Fitting a nanobody to a bacterial PIN domain protein

How can a binder grip a surface where greasy side chains lie beside charged groups and exposed backbone? Covering hydrocarbon is generally rewarded, while burying a polar group without a partner has a cost. A site on a bacterial PIN domain-containing protein poses this problem. Every structure and outcome here is a computed prediction, and none is a laboratory measurement.

The target: MIYFLDTSYLVALTHSRDQFHQEAVSISKTLIQPIRLVTTSAVLMEFANMLSSPHLRGKAFNYIQLLKNDIHTEIVCVSEEQFESGLIMFGKYHDKEWGLVDCLSFLVMKEKGITLALTSDDHFEQAGFTTLLQL

The starting nanobody: QVQLVESGGGLVQAGGSLRLSCAASGFTISDYAMYWYRQAPGKEREWVAAIAADGSRTRYADSVKGRFTISRDNAKNTVYLQMNSLKPEDTAVYYCNVFSTVLQLDRNEYWGQGTQVTVSA

Structure prediction before any mutation:
Amino acid sequence: MIYFLDTSYLVALTHSRDQFHQEAVSISKTLIQPIRLVTTSAVLMEFANMLSSPHLRGKAFNYIQLLKNDIHTEIVCVSEEQFESGLIMFGKYHDKEWGLVDCLSFLVMKEKGITLALTSDDHFEQAGFTTLLQL
Amino acid sequence: QVQLVESGGGLVQAGGSLRLSCAASGFTISDYAMYWYRQAPGKEREWVAAIAADGSRTRYADSVKGRFTISRDNAKNTVYLQMNSLKPEDTAVYYCNVFSTVLQLDRNEYWGQGTQVTVSA
Repeated sequence: MIYFLDTSYLVALTHSRDQFHQEAVSISKTLIQPIRLVTTSAVLMEFANMLSSPHLRGKAFNYIQLLKNDIHTEIVCVSEEQFESGLIMFGKYHDKEWGLVDCLSFLVMKEKGITLALTSDDHFEQAGFTTLLQL
Repeated sequence: QVQLVESGGGLVQAGGSLRLSCAASGFTISDYAMYWYRQAPGKEREWVAAIAADGSRTRYADSVKGRFTISRDNAKNTVYLQMNSLKPEDTAVYYCNVFSTVLQLDRNEYWGQGTQVTVSA
């Protein structure tokens, strides 16, 4: 199974007080290898920024290093072409609250044929993907 | 120290049954998927069975499907492999394994030392 790994799931796993922490842990406990994870450099930047406080930054740093060193995780470095395509999508959908990071994530998912997202963000469902983190 | 210790192997006639146990120490298995592998003489180690951390999902290799059952008892920190209708081709050293994903916020891989299963014709 291939899953896209979104900012909200990274936060849910690493921040024990996050609204979706228990659900993220529970979903992670249902998974069996083989698993492939895909995320983007933009997602990791957003995640690190959200956990930049002194008491959280060490955990964010360690988890990013874990993801970088995992052979089952692909981190897509956002290209100039992908950034421009994401920016076009960001500007096109006036009726959506999709952030630029979301738009980049959707483009990567479409390019790679990924339909499953580890996220609590309903924007992924609005974009036509299946999400695993729901209450 | 993390340890996985398999037991319950032995010699059995074809059509017989064995129950393997894997006792874990130094960590709590309730957070991890657990796996059984086997290696016959002169062959590569092959996957046999998997069970999710919460026990909600199991998977089996096609060669053992319907004959083997993986289970877990998190209170005893132990994983089991019930092996029924054994065949000579099931003869191997059986290993239990834990392999965490990055979704457990760590990256750990541990193997037991194995237990020998021999199925006579």

Numbering is sequential along each chain, with no antibody scheme. Each step mutates the template, the best binder so far. At first, the binder's loops CDR1 and CDR2 meet the target from Lys29 to Gln33, while CDR3 reaches a leucine-rich patch.

Problem: Is Ala53Trp in CDR2, with Arg107Leu in CDR3, likely to harm binding?

Solution: Yes, severely, and no reliable pose emerges. Ala53 packs against target Lys29 with a backbone hydrogen bond, and Arg107 bonds to the backbone of target Asn69. Tryptophan may crowd the first contact, and leucine's side chain cannot make the second.

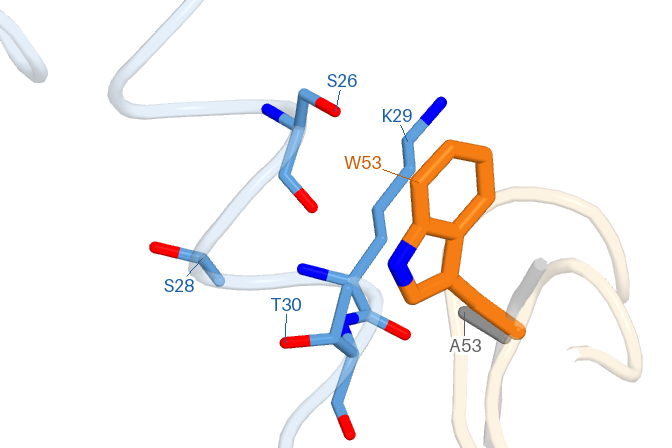
Ala53Trp overlaid on the template's pose near target Lys29 and Thr30, with the old side chain gray, the new orange and the target blue. Throughout, dashed lines are the polar contacts of just the one model drawn; the text counts only contacts that most of the models share.

Problem: Is binding enhanced by Ala53Glu?

Solution: No, it is predicted to diminish. The pose shifts, Glu53 hydrogen-bonds to target His72, and binder Asp31 loses its salt bridge to target Lys29. Alanine's small size may suit the original fit.

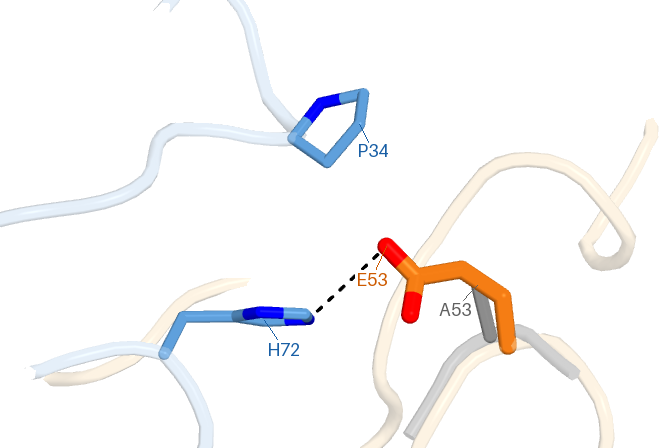
Ala53Glu near target Pro34 and His72, with the old binder overlaid on the new pose.

Problem: Does Arg59Asn in CDR2, with Glu109Asp in CDR3, raise binding?

Solution: It does in the prediction, and this becomes the template. Arg59 packs on target Ile32 and bonds to the Gln33 backbone, whereas Asn59 only grazes that loop. Neither residue at 109 makes steady contact. Binder Asp31 and Gln104 gain packing on target Lys29, but other contacts vanish, so the cause is unclear.

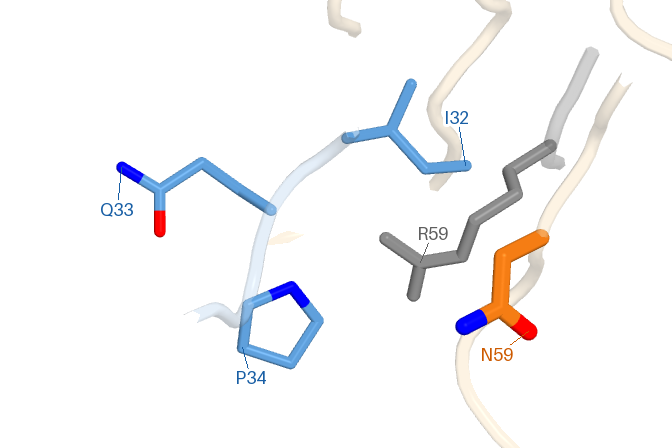
Arg59Asn beside target Ile32, Gln33 and Pro34.

Problem: Good or bad for binding: Asp31Ser in CDR1, with Arg107Asn?

Solution: Bad, as modelled. Serine gives up the salt bridge and barely reaches target Lys29. Position 107 now makes only glancing contact with either side chain, so the lost charge pair is the likelier cause.

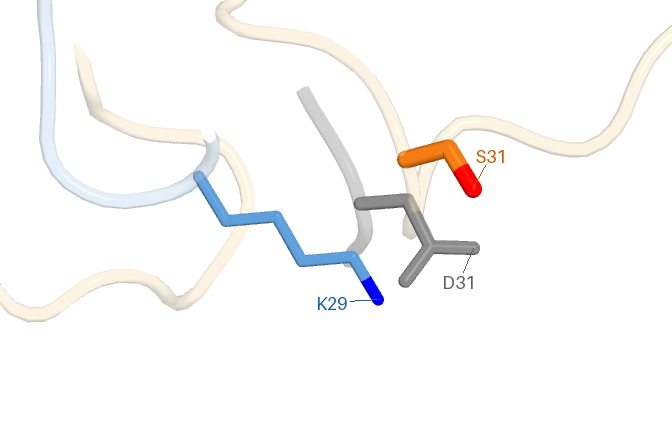
Asp31Ser beside target Lys29.

Problem: What does Asp31Pro, with Phe99Leu in CDR3, do to the interaction?

Solution: It is predicted to loosen it greatly, leaving no dependable pose. Proline cannot pair with target Lys29, and leucine replaces a ring that rests on target Gln33 and His72. Either could matter.

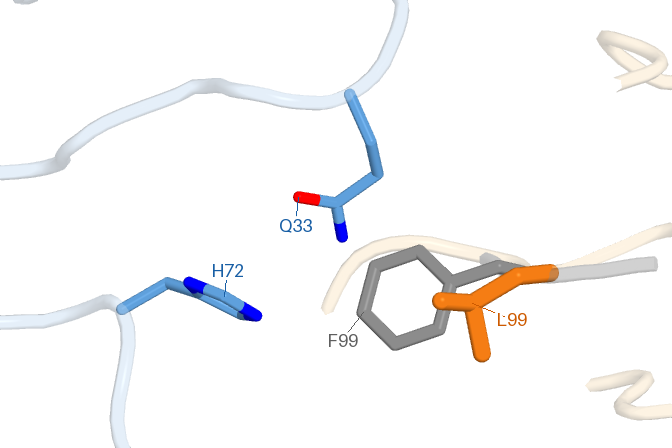
Phe99Leu near target Gln33 and His72.

Problem: Is Ser56Arg in CDR2, with Leu103Asp in CDR3, worth making?

Solution: Probably not; predicted binding falls sharply, with no trustworthy pose. Ser56 only brushes target Thr30, but Leu103 nestles among target Leu5, Leu13 and Leu37, where a charge would presumably be costly.

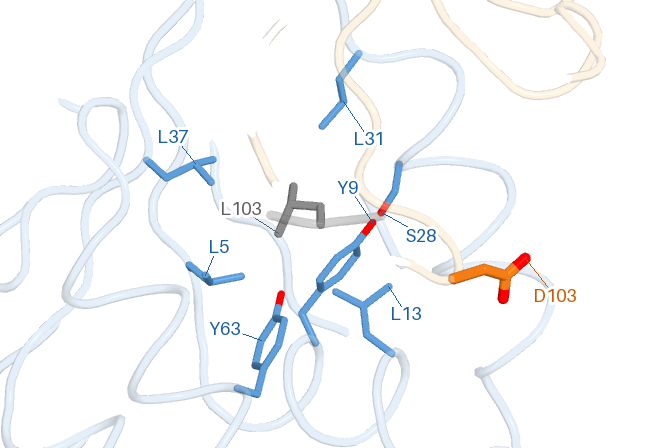
Leu103Asp overlaid on the template's pose near target Leu5, Leu13 and Leu37.

Problem: Is Phe99Pro with Val102Ser, both in CDR3, likely to harm binding?

Solution: Yes, greatly, and the pose becomes uncertain. The ring at 99 goes, along with a valine that packs on target Leu66, Leu67 and Asp70. Both mutations remove hydrophobic surface, a plausible explanation.

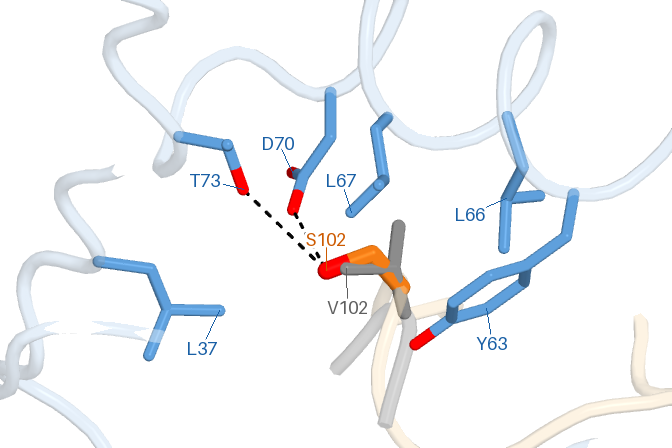
Val102Ser near target Tyr63, Leu66, Leu67 and Asp70.

Problem: Is binding enhanced by Asp31Val?

Solution: No, the predicted loss is large. Valine still packs on target Lys29 but forms no salt bridge. This lone mutation suggests that packing cannot replace the charge.

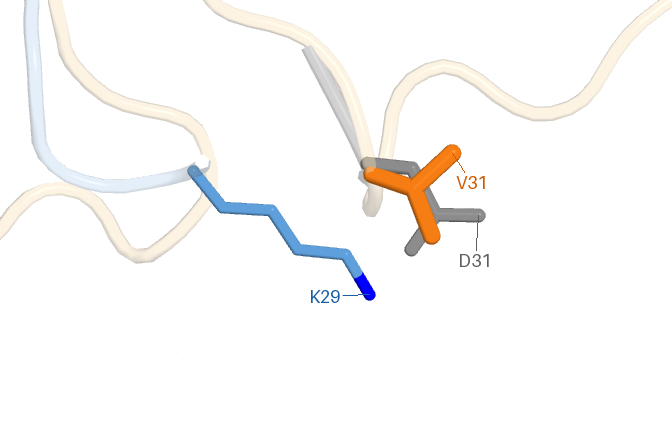
Asp31Val beside target Lys29.

Problem: Does Ala52Ser with Ala53Glu, both in CDR2, raise binding?

Solution: It doesn't; predicted binding drops steeply, and no convincing pose remains. The alanines lie against target Thr30 and Lys29, perhaps too snugly for larger, polar replacements.

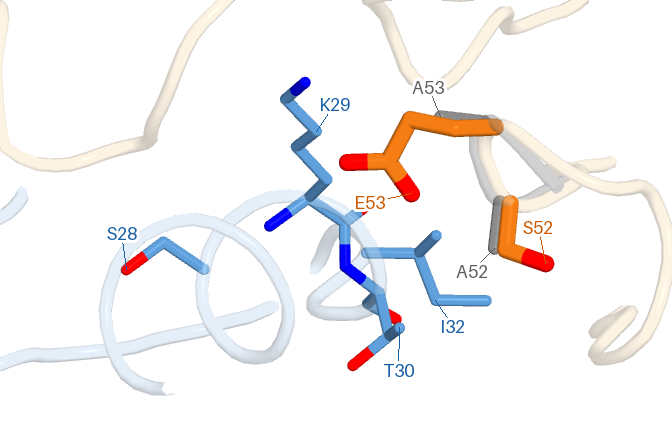
Ala52Ser and Ala53Glu overlaid on the template's pose near target Lys29, Thr30 and Ile32.

Problem: Good or bad for binding: Thr101Met in CDR3?

Solution: Very bad, by prediction. Thr101 packs on target Ile35. In a different pose, methionine reaches target Tyr9, Leu13, Leu37 and Leu118, partly taking over the patch that binder Leu103 uses. Its many contacts seem to come at the expense of the overall fit.

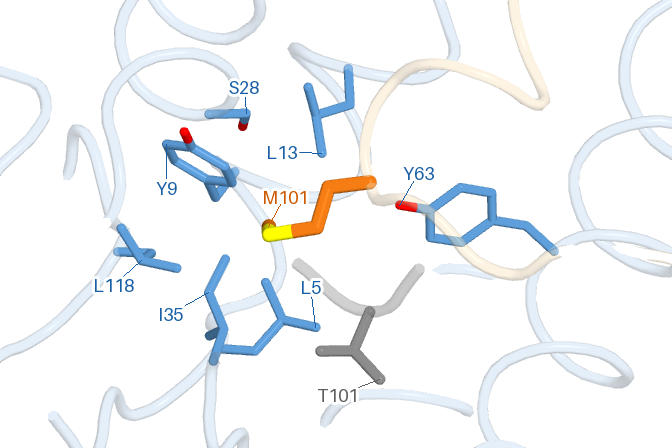
Thr101Met near target Tyr9, Leu13 and Ile35, with the old binder overlaid on the new pose.

Problem: What does Tyr35Asp in CDR1 do to the interaction?

Solution: It is predicted to tighten it, giving a new template. Tyrosine packs on target Gln33 and bonds to its backbone. Aspartate also hydrogen-bonds to Gln33, and binder framework residues Tyr37 and Trp47 now add a hydrogen bond and packing there. The smaller side chain may let the glutamine settle among several partners.

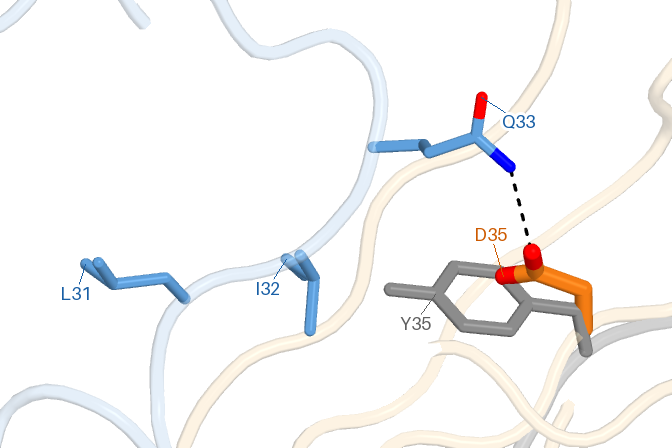
Tyr35Asp beside target Leu31, Ile32 and Gln33.

Problem: Is Asp31Lys worth making?

Solution: Probably not; binding is predicted to fall. A positive charge replaces the salt bridge partner of target Lys29 and scarcely touches it. Binder Arg57 also loses the hydrogen bond it now makes to target Tyr3. Again, the missing acid is a likely cause.

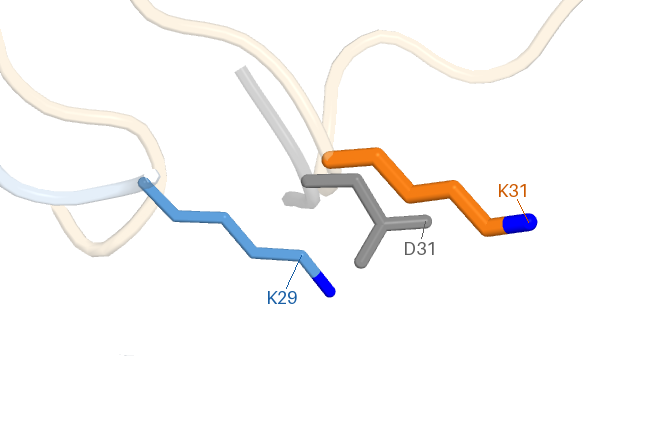
Asp31Lys beside target Lys29.

Problem: Is Ala33Pro in CDR1, with Arg57Glu in CDR2, likely to harm binding?

Solution: Yes, badly. Proline packs on target Lys29 and Ile32, which alanine only skims. Glu57 also packs on Ile32 but lacks arginine's bond to target Tyr3, and binder Ala52 and Gln104 lose contacts. This step cannot separate the two mutations.

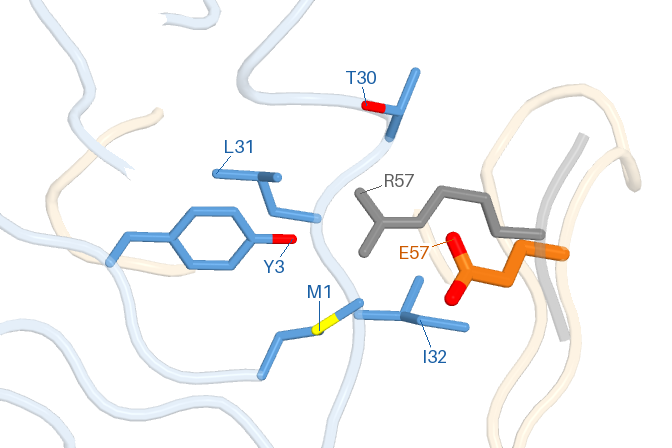
Arg57Glu near target Tyr3 and Ile32.

Problem: Is binding enhanced by Asp54Tyr in CDR2, with Leu103Asn?

Solution: No, it is predicted to diminish greatly. Where Asp54 grazes target Thr30, tyrosine gains packing and a backbone bond with target Lys29. But Asn103 leaves the leucine patch, and binder Val102 loses its backbone bond to target Tyr63. Even uncharged polarity seems unwelcome at 103.

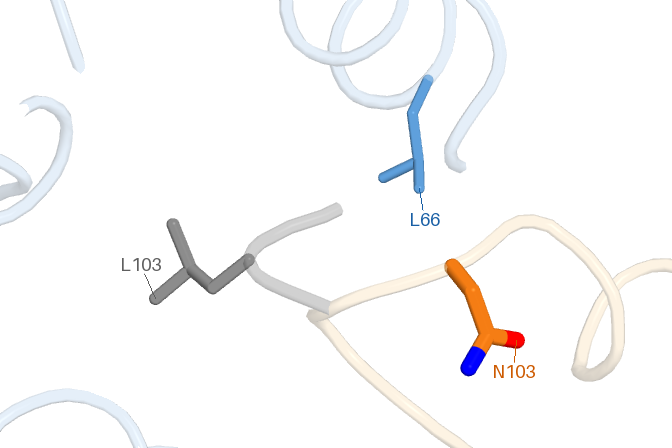
Leu103Asn near target Leu66, with the old binder overlaid on the new pose.

Problem: Does Arg57Ser with Asn59Val raise binding?

Solution: It doesn't; the predicted fall is large, and the pose is unresolved. In this template Asn59 packs along target Ile32 to Pro34 and bonds to the Gln33 backbone. Valine has no polar side chain, and serine is probably too short to reach target Tyr3.

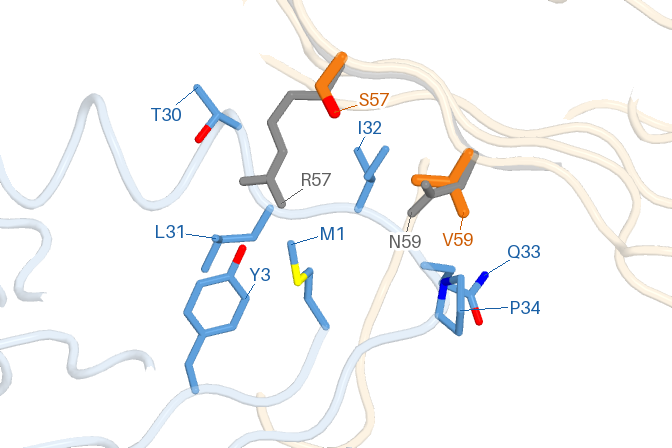
Arg57Ser and Asn59Val overlaid on the template's pose near target Tyr3, Ile32, Gln33 and Pro34.

Problem: Good or bad for binding: Phe99Gly with Val102Leu?

Solution: Very bad, as computed. Glycine abandons the ring's contacts with target Ile32, Gln33, Ile35 and His72. The pose shifts, Leu102 enters the patch around target Leu5, Leu13 and Leu37, and binder Leu103 moves toward target Val25. The loop appears to slip out of register.

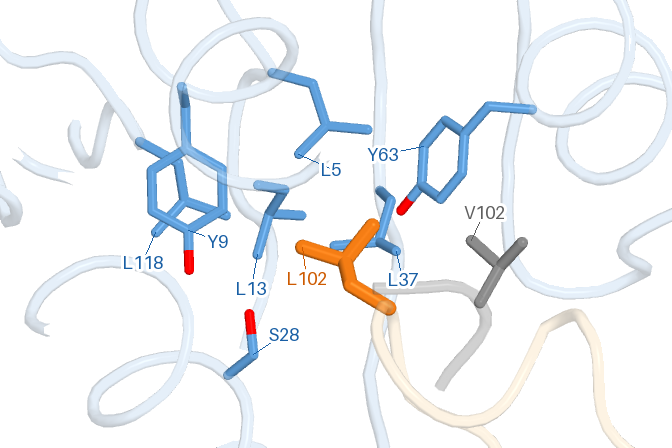
Val102Leu near target Leu5, Tyr9, Leu13 and Leu37.

Problem: What does Asp54Lys with Arg57Phe do to the interaction?

Solution: It is predicted to loosen it greatly. Lys54 makes no lasting contact, Phe57 trades the bond to target Tyr3 for a slight touch on Ile32, and binder Phe99 leaves target His72. Arginine's polar reach may be what is missed.

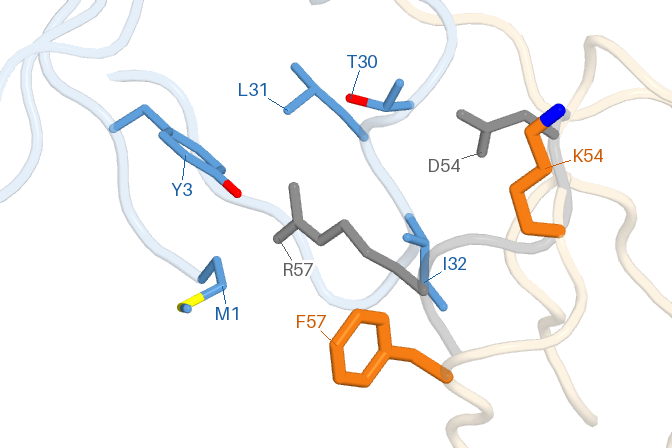
Asp54Lys and Arg57Phe near target Tyr3, Thr30 and Ile32.

Problem: Is Ala33Pro, with Asn108Leu in CDR3, worth making?

Solution: Probably, yes; a gain is predicted, and both are kept. Pro33 packs on target Ile32, while neither residue at 108 makes steady contact. Binder Leu103 gains target Tyr9, though Asn59 and Phe99 lose some packing. Neither mutation earns sole credit, but the result points to Arg57Glu as the trouble in the earlier proline pair.

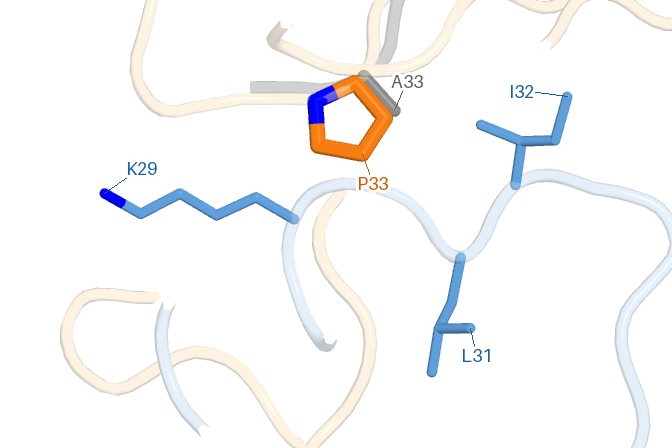
Ala33Pro beside target Lys29, Leu31 and Ile32.

The best design thus carries Ala33Pro, Tyr35Asp, Arg59Asn, Asn108Leu and Glu109Asp. It is predicted to bind far better than the start, with a confidently modelled interface.

Its sequence: QVQLVESGGGLVQAGGSLRLSCAASGFTISDYPMDWYRQAPGKEREWVAAIAADGSRTNYADSVKGRFTISRDNAKNTVYLQMNSLKPEDTAVYYCNVFSTVLQLDRLDYWGQGTQVTVSA

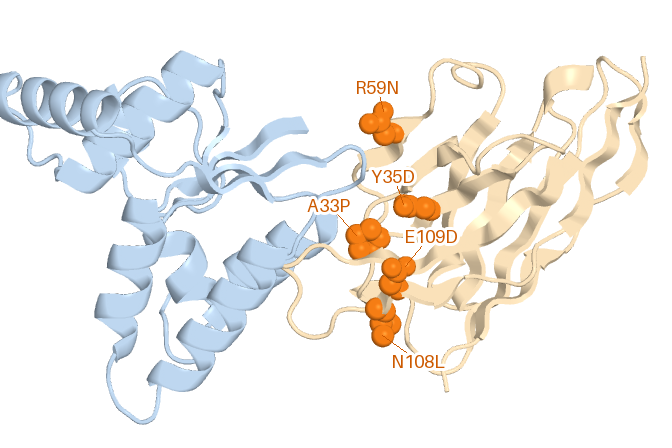
The final complex, with the target pale blue, the binder pale orange and side chains that differ from the start as orange spheres.

What does this target want? Around its Lys29 and Thr30, the predictions favor an acid at binder position 31 and small alanines at 52 and 53. For its Gln33 they favor hydrogen-bonding partners, namely binder Asp35, Tyr37 and Asn59, with Trp47 packing alongside. Binder Pro33 covers the target's Ile32, and Arg57 reaches its Tyr3.

In CDR3 they favor an aromatic ring at 99, compact threonine and valine at 101 and 102, and leucine at 103 for the hydrophobic patch. They argue against removing the acid at 31, enlarging 53 or 101, replacing Arg57, or making 103 polar. Much of this rests on paired mutations, so it is firmest at 31, 35, 53 and 101, which are each tested alone.